# Design review: a minibinder for DNA polymerase III subunit chi

This site on alphaproteobacterial DNA polymerase III subunit chi poses a problem of mixed chemistry. Hydrophobic side chains lie among exposed backbone groups and charged residues, so a binder must cover the greasy surface without leaving buried polar groups unpaired.

Target sequence: MDIVFYQLTATSMEKTLPKLLEKAYDAGQRAVVLVDSEERLAVLNASLWTYSTLAFLPHGCEKDSAGNADRQPIWLTTRFENPNQADVLVITSGETVTRDDLGFQKCLDIFDGNNQDTLDQARLRAQSYQEKGHTCTYWRQTLQGQWENLRL

Starting binder, 92 residues: MSKEYEELKKKLDEVIDEMLKVLEMPDSPEKEKKWQEVLKKAYQLVDEIKEAVKKSGSEEFEILMGKLKIALRYFFQTNDPEAFKEVVEIFQ

Modelled complex:
Amino acid sequence: MDIVFYQLTATSMEKTLPKLLEKAYDAGQRAVVLVDSEERLAVLNASLWTYSTLAFLPHGCEKDSAGNADRQPIWLTTRFENPNQADVLVITSGETVTRDDLGFQKCLDIFDGNNQDTLDQARLRAQSYQEKGHTCTYWRQTLQGQWENLRL
Amino acid sequence: MSKEYEELKKKLDEVIDEMLKVLEMPDSPEKEKKWQEVLKKAYQLVDEIKEAVKKSGSEEFEILMGKLKIALRYFFQTNDPEAFKEVVEIFQ
Repeated sequence: MDIVFYQLTATSMEKTLPKLLEKAYDAGQRAVVLVDSEERLAVLNASLWTYSTLAFLPHGCEKDSAGNADRQPIWLTTRFENPNQADVLVITSGETVTRDDLGFQKCLDIFDGNNQDTLDQARLRAQSYQEKGHTCTYWRQTLQGQWENLRL
Repeated sequence: MSKEYEELKKKLDEVIDEMLKVLEMPDSPEKEKKWQEVLKKAYQLVDEIKEAVKKSGSEEFEILMGKLKIALRYFFQTNDPEAFKEVVEIFQ
């Protein structure tokens, strides 16, 4: 599996995640977004409808789209699952991917680079994934909001 | 209202009607095929309204986009034509 780390510096998760999802959606890719709580899921679900007046980023979750997960290009969930035949798994809360049987080709691991503990945990995840033979790529956001590739 | 606005509003009303008709179909491979056809048509209309917003900057086209986004949201979420109808009638 290809694991891509995104170290946030200049922008929040709430501003960054819709842009990454737009890129995946525009490339014809389907995604699962793993969120650590139903409360945070509900907030994210609502914000993806309203973050841009002209953008359309269709998405769903169990609460609003039960029985239609397979129609959703983006699925929000608190569980490791792939009900929409997604290519991409998006990690938002530092969850370690321990399963490789769900069909994901790529994982985006997005984390807050301004929190030292979160940064240290992301480095430990990257080391663990490399030891298991996964390919890891690491992007750090500059203070200007641009992305630079880092060696692990 | 402009001629372009009236044309886009007519297309929006037609797409919403087609969405409702698809949701009224019994579950079948034919329904799924028609669902995909209507979805493609709706995405084409999204692009047309985006171009109108860029060209004119007029709030009237942003209002059409908002209506289309709500219709699309519920077209993805529900299999119940009455639920869809209730939502889209709020905007008429």

All structures and binding effects described here are computed predictions, not measurements.

The target presents a loop carrying Leu54, Phe56 and Pro58, along with the helical residues Tyr25, Trp49, Asp64 and Arg71. The binder meets them mainly with its second and third helices. Each step mutates the best design so far.

## Around the target's Phe56 and Pro58

Step 1 changes valine 46 to histidine in binder helix 2 and phenylalanine 76 to tyrosine in helix 3. Val46 has no stable target contact, while Phe76 lies against the target's Phe56, Pro58, Gln72 and Pro73. The variant is predicted to form a far tighter complex than the starting design, and both mutations carry forward. His46 hydrogen-bonds to the backbone of target Leu54 and touches Phe56, Tyr76 reaches target Arg71, and binder Lys50 settles against Leu54. Pairing an exposed backbone group plausibly helps, but neither mutation can be credited separately.

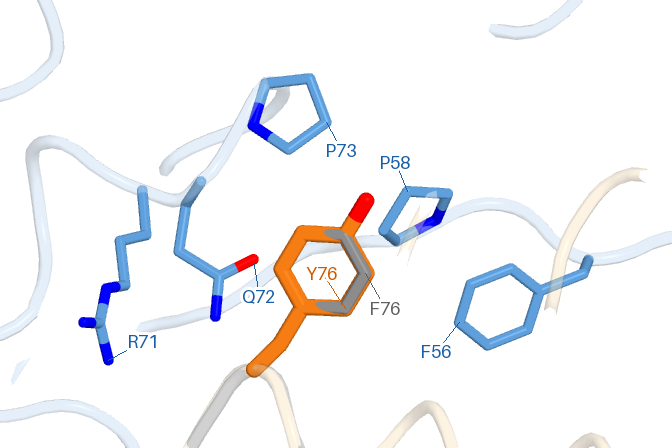
Phenylalanine 76 to tyrosine, with the old side chain gray, the new one orange, and target Phe56, Pro58, Arg71, Gln72 and Pro73 blue. Only one of the repeated predictions is pictured each time, with dashes for its possible hydrogen bonds; the discussion ignores those that don't recur across predictions.

Step 2 changes leucine 72 to isoleucine and tyrosine 76 to leucine, both helix 3 residues that touch target Phe56. Together they yield a much looser binder in the model and are dropped. Ile72 still meets Phe56, but Leu76 retains only target Pro58. Losing the broad aromatic ring is a likely cost, though the branched isoleucine may also contribute.

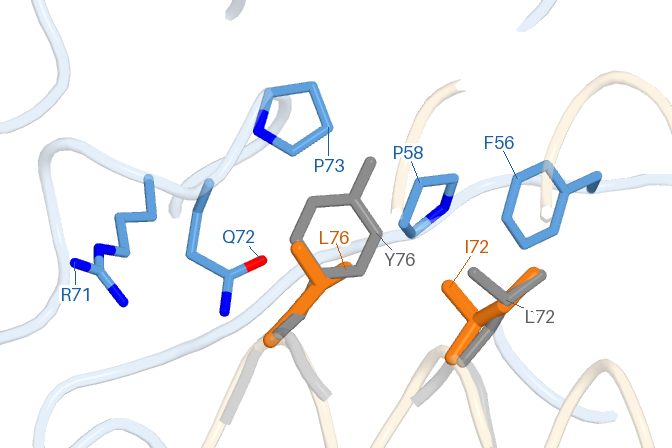
Tyrosine 76 to leucine and leucine 72 to isoleucine, beside target Phe56 and Pro58.

## The target's Arg71 and Trp49

Step 3 changes glutamate 32 to serine in helix 2, where the glutamate forms a salt bridge with target Arg71. If this mutation is introduced, binding is expected to stay about the same, and Glu32 is retained. Ser32 makes no lasting contact, while the backbone of binder Thr78 picks up a hydrogen bond to Arg71. The salt bridge appears dispensable, or readily compensated.

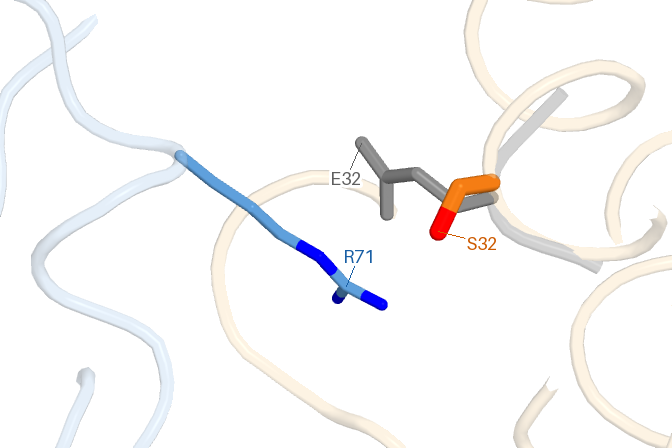
Glutamate 32 to serine, with target Arg71.

Step 4 changes tryptophan 35 to tyrosine, also in helix 2, where the indole rests against target Arg71. Predicted affinity falls sharply relative to the best design so far, so Trp35 stays. Tyr35 still touches Arg71, and binder Tyr76 loses contact with target Gln72. The larger indole probably offers arginine a better surface for packing and cation–π attraction.

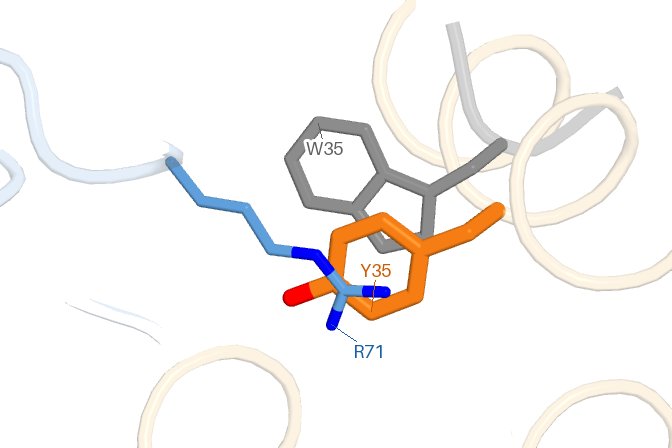
Tryptophan 35 to tyrosine, with target Arg71.

Step 5 changes arginine 73 to tyrosine in helix 3, where the arginine lies along target Trp49. Modelled with the target, this variant appears to be a much weaker binder and is set aside. Tyr73 keeps the Trp49 contact and hydrogen-bonds to target Asp64, while binder Gln77 switches its hydrogen bond from Asp64 to Ser65. These contacts do not readily explain the loss, but a positive charge may suit the neighbouring indole and carboxylate.

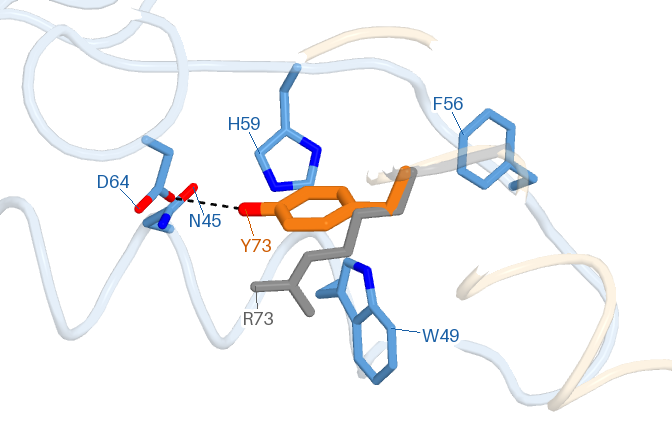
Arginine 73 to tyrosine, among target Trp49, His59 and Asp64.

## Along the target's loop from Leu54 to His59

Step 6 changes histidine 46 to lysine, replacing the ring that touches target Phe56 and bonds to the Leu54 backbone. The predicted complex is about as tight as that of the best design so far, and His46 remains. Lys46 keeps the Phe56 contact without the hydrogen bond. That bond therefore seems inessential, which tempers the reading of step 1.

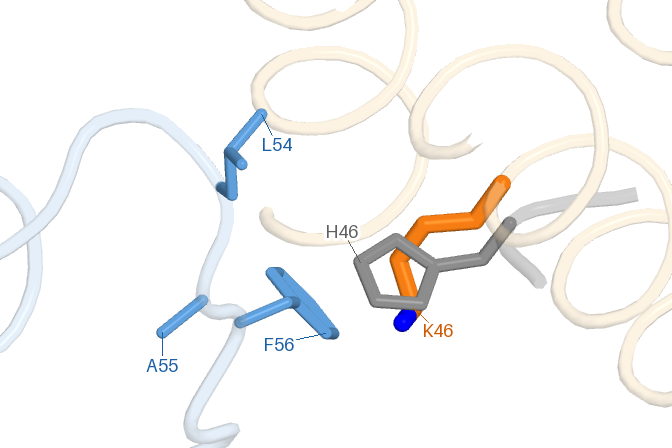
Histidine 46 to lysine, beside target Leu54, Ala55 and Phe56.

Step 7 changes tyrosine 76 to tryptophan, at a position touching the target's Phe56, Pro58, Arg71 and Gln72. The mutation yields a looser binder by prediction and is not kept. Trp76 adds contacts with target Trp49 and Pro73 and hydrogen-bonds to Gln72 and the His59 backbone, but both it and binder Lys69 lose Phe56. The bulkier ring may disturb the fit around Phe56 more than its new contacts repay.

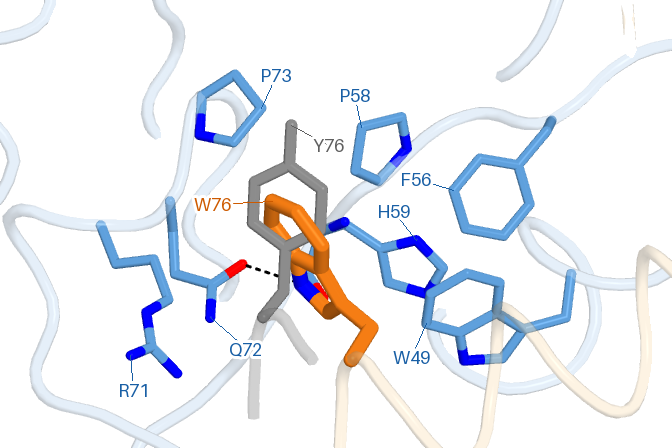
Tyrosine 76 to tryptophan, among target Trp49, Phe56, Pro58, His59 and Gln72.

## The target's Leu54, Trp49 and Asp64

Step 8 changes lysine 50 to threonine in helix 2 and arginine 73 to asparagine in helix 3. The old side chains touch target Leu54 and Trp49, respectively. Computed affinity drops steeply, and neither mutation is adopted. Thr50 only grazes Leu54, Asn73 still meets Trp49, and binder His46 loses target Phe56. Shorter reach or lost positive charge could be responsible, at either position.

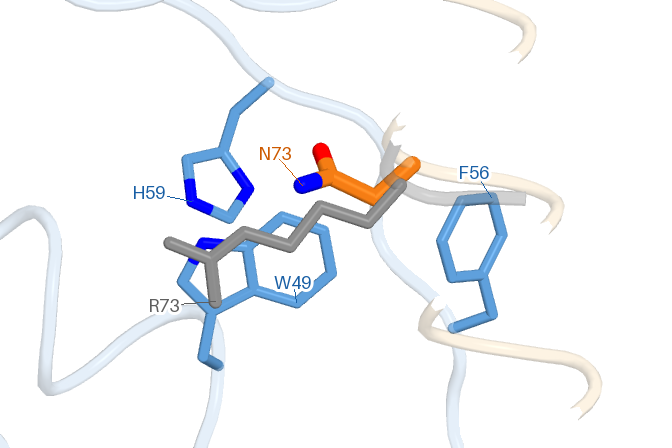
Arginine 73 to asparagine, with target Trp49, Phe56 and His59.

Step 9 changes valine 53 to glutamine in helix 2 and glutamine 77 to arginine in helix 3. Val53 touches target Leu54, while Gln77 hydrogen-bonds to target Asp64 and, through its own backbone, to Asn68. In the model this variant seems a far weaker binder, and it is discarded. Its placement on the target is too uncertain for contacts to explain the result.

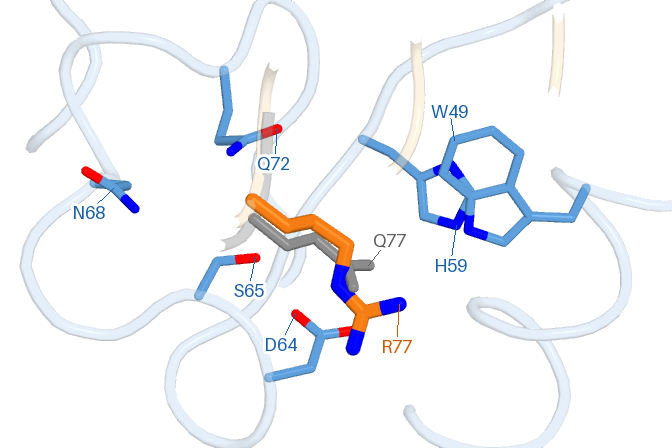
Glutamine 77 to arginine, with target Asp64, Ser65 and Asn68.

Step 10 changes methionine 65 to alanine in helix 3, where the methionine only brushes target Thr53 and Leu54. The complex is predicted to be much less tight, so Met65 stays. Ala65 remains at the fringe of Leu54, but binder Lys50 loses its contact with that leucine, and His46 loses target Phe56. Methionine may support the surrounding packing despite its slight direct contact.

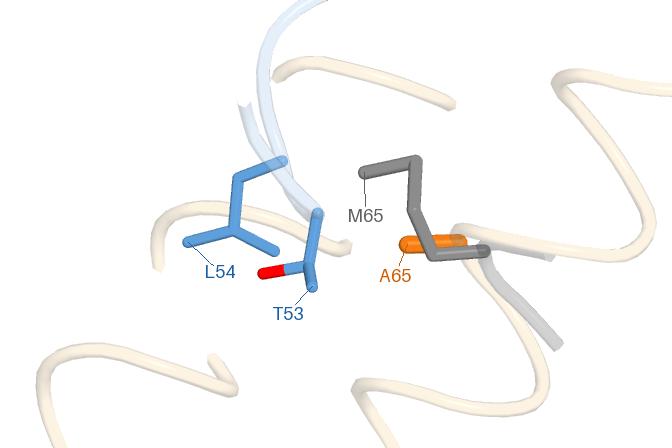
Methionine 65 to alanine, beside target Thr53 and Leu54.

## The end of binder helix 3

Step 11 changes glutamine 77 to proline, replacing the residue bonded to target Asp64 and Asn68. This yields a far looser predicted binder and is rejected. Pro77 merely skims the target's Ser65, Asn68 and Gln72, and binder Tyr76 loses Phe56. Proline lacks a backbone amide hydrogen and probably distorts this turn of the helix.

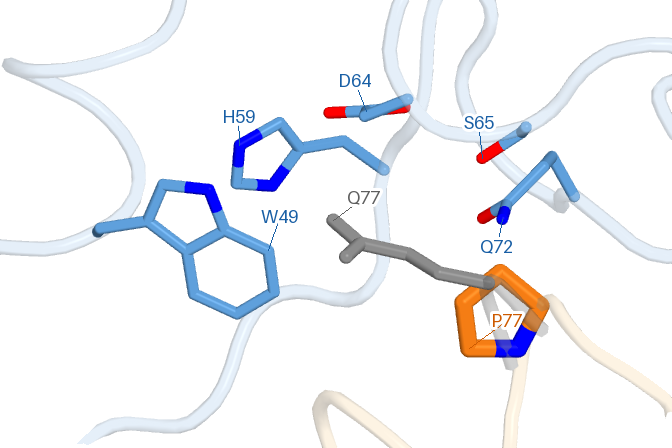
Glutamine 77 to proline, with target Asp64, Ser65 and Gln72.

Step 12 changes glutamine 77 to histidine, again replacing the amide that lies against target Asp64. With histidine introduced, binding is expected to improve, and the mutation carries forward. His77 still touches Asp64 and keeps the backbone bond to Asn68, but its side chain now hydrogen-bonds to the backbone of target His59. Binder Lys54 also meets target Leu54, while Asn79 loses its bond to target Arg71. The compact polar ring may combine packing and hydrogen bonding better than a flexible glutamine.

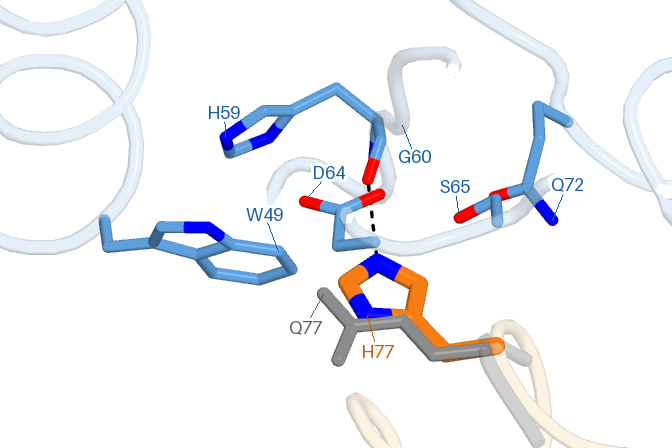
Glutamine 77 to histidine, with target Trp49, His59 and Asp64.

## Binder rings facing the target's Arg71 and Phe56

Step 13 changes tryptophan 35 to phenylalanine and tyrosine 76 to phenylalanine. Trp35 touches target Arg71, and Tyr76 now covers target Phe56, Pro58 and Pro73. Predicted affinity falls far below that of the best design so far, so both mutations are dropped. Each phenylalanine keeps its predecessor's partners, leaving the loss unexplained by contacts. A smaller ring at 35 would be consistent with step 4, but the missing hydroxyl at 76 may matter too.

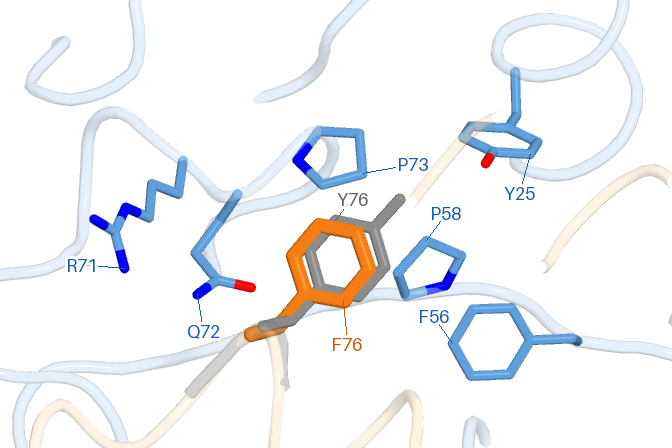
Tyrosine 76 to phenylalanine, among target Phe56, Pro58, Gln72 and Pro73.

Step 14 changes tyrosine 43 to histidine in helix 2, where the tyrosine hydrogen-bonds to target Tyr25 and leans on Phe56. Modelled in the complex, the variant appears to bind more strongly, and it is kept. His43 retains Phe56 and gives up the Tyr25 bond. Elsewhere, binder His46 gains contact with target Ala55, and Asn79 recovers its bond to target Arg71. The smaller ring may let the binder settle more comfortably against the loop.

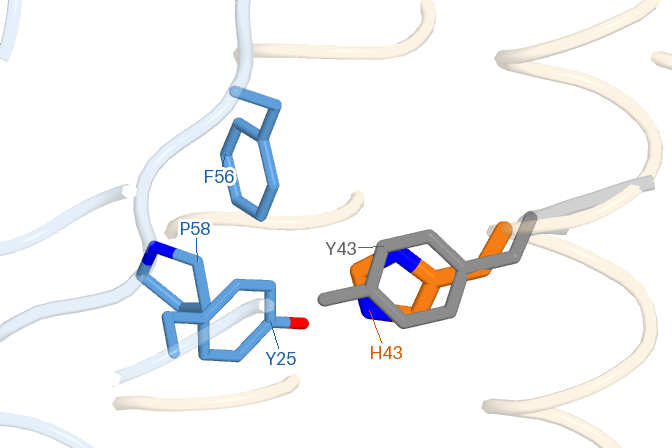
Tyrosine 43 to histidine, with target Tyr25, Phe56 and Pro58.

Step 15 changes tryptophan 35 to glutamine, placing an amide where the indole meets target Arg71. The computed complex is much less tight than that of the best design so far, and Trp35 is retained. Gln35 hardly reaches Arg71, and binder Glu32 loses its salt bridge, although the backbones of binder Phe75 and Thr78 gain hydrogen bonds to the arginine. Given step 3, the missing indole is a likelier cause than the broken salt bridge.

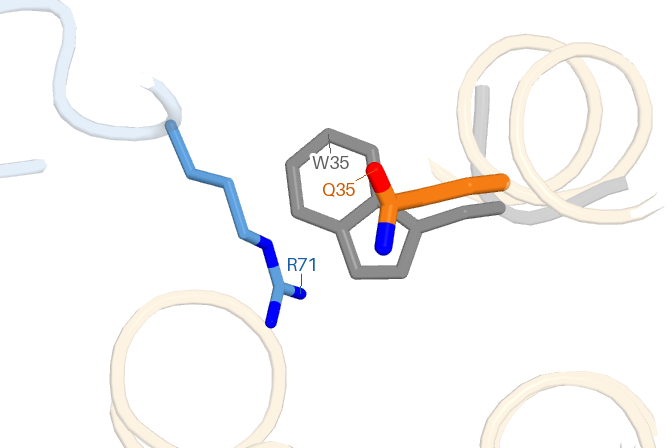
Tryptophan 35 to glutamine, with target Arg71.

## The interface as a whole

The best design overall comes from step 14 and differs from the start by His43, His46, Tyr76 and His77. It is predicted to bind far better than the starting binder, with a confidently modelled interface.

Final sequence: MSKEYEELKKKLDEVIDEMLKVLEMPDSPEKEKKWQEVLKKAHQLHDEIKEAVKKSGSEEFEILMGKLKIALRYFYHTNDPEAFKEVVEIFQ

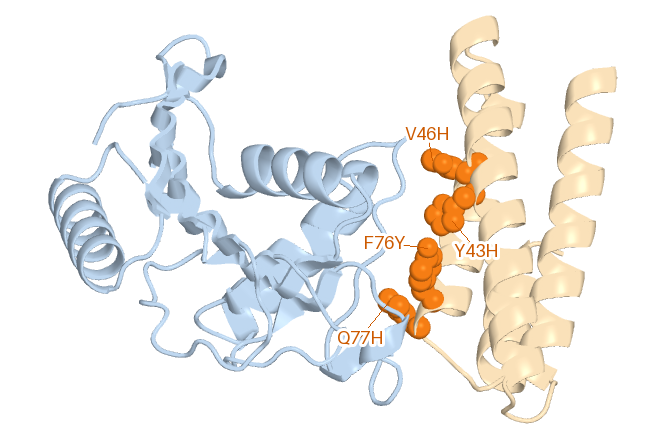
The final complex, with the target pale blue, the binder pale orange and the side chains that differ from the start as orange spheres.

The predictions favor a binder that surrounds target Phe56, here with His43, His46, Lys69, Leu72 and Tyr76, while Lys69 also bonds to the loop backbone. Histidine is preferred to tyrosine at 43, and position 46 accepts histidine or lysine. Tyrosine is preferred to tryptophan at 76; leucine and phenylalanine there appear among the mutations only in unfavorable pairs. Binder Lys50, Val53, Lys54 and Met65 cover target Leu54, and position 65 seems to need more bulk than alanine provides.

Around this core, the models favor tryptophan at 35 against target Arg71, arginine at 73 against target Trp49, and histidine at 77 reaching the target's His59 backbone. They argue against shrinking Trp35, exchanging Arg73 for a neutral residue, or placing proline at 77. Individual polar links from binder positions 32, 43 and 46 appear expendable, so the predictions favor preserving side-chain fit over simply adding hydrogen bonds.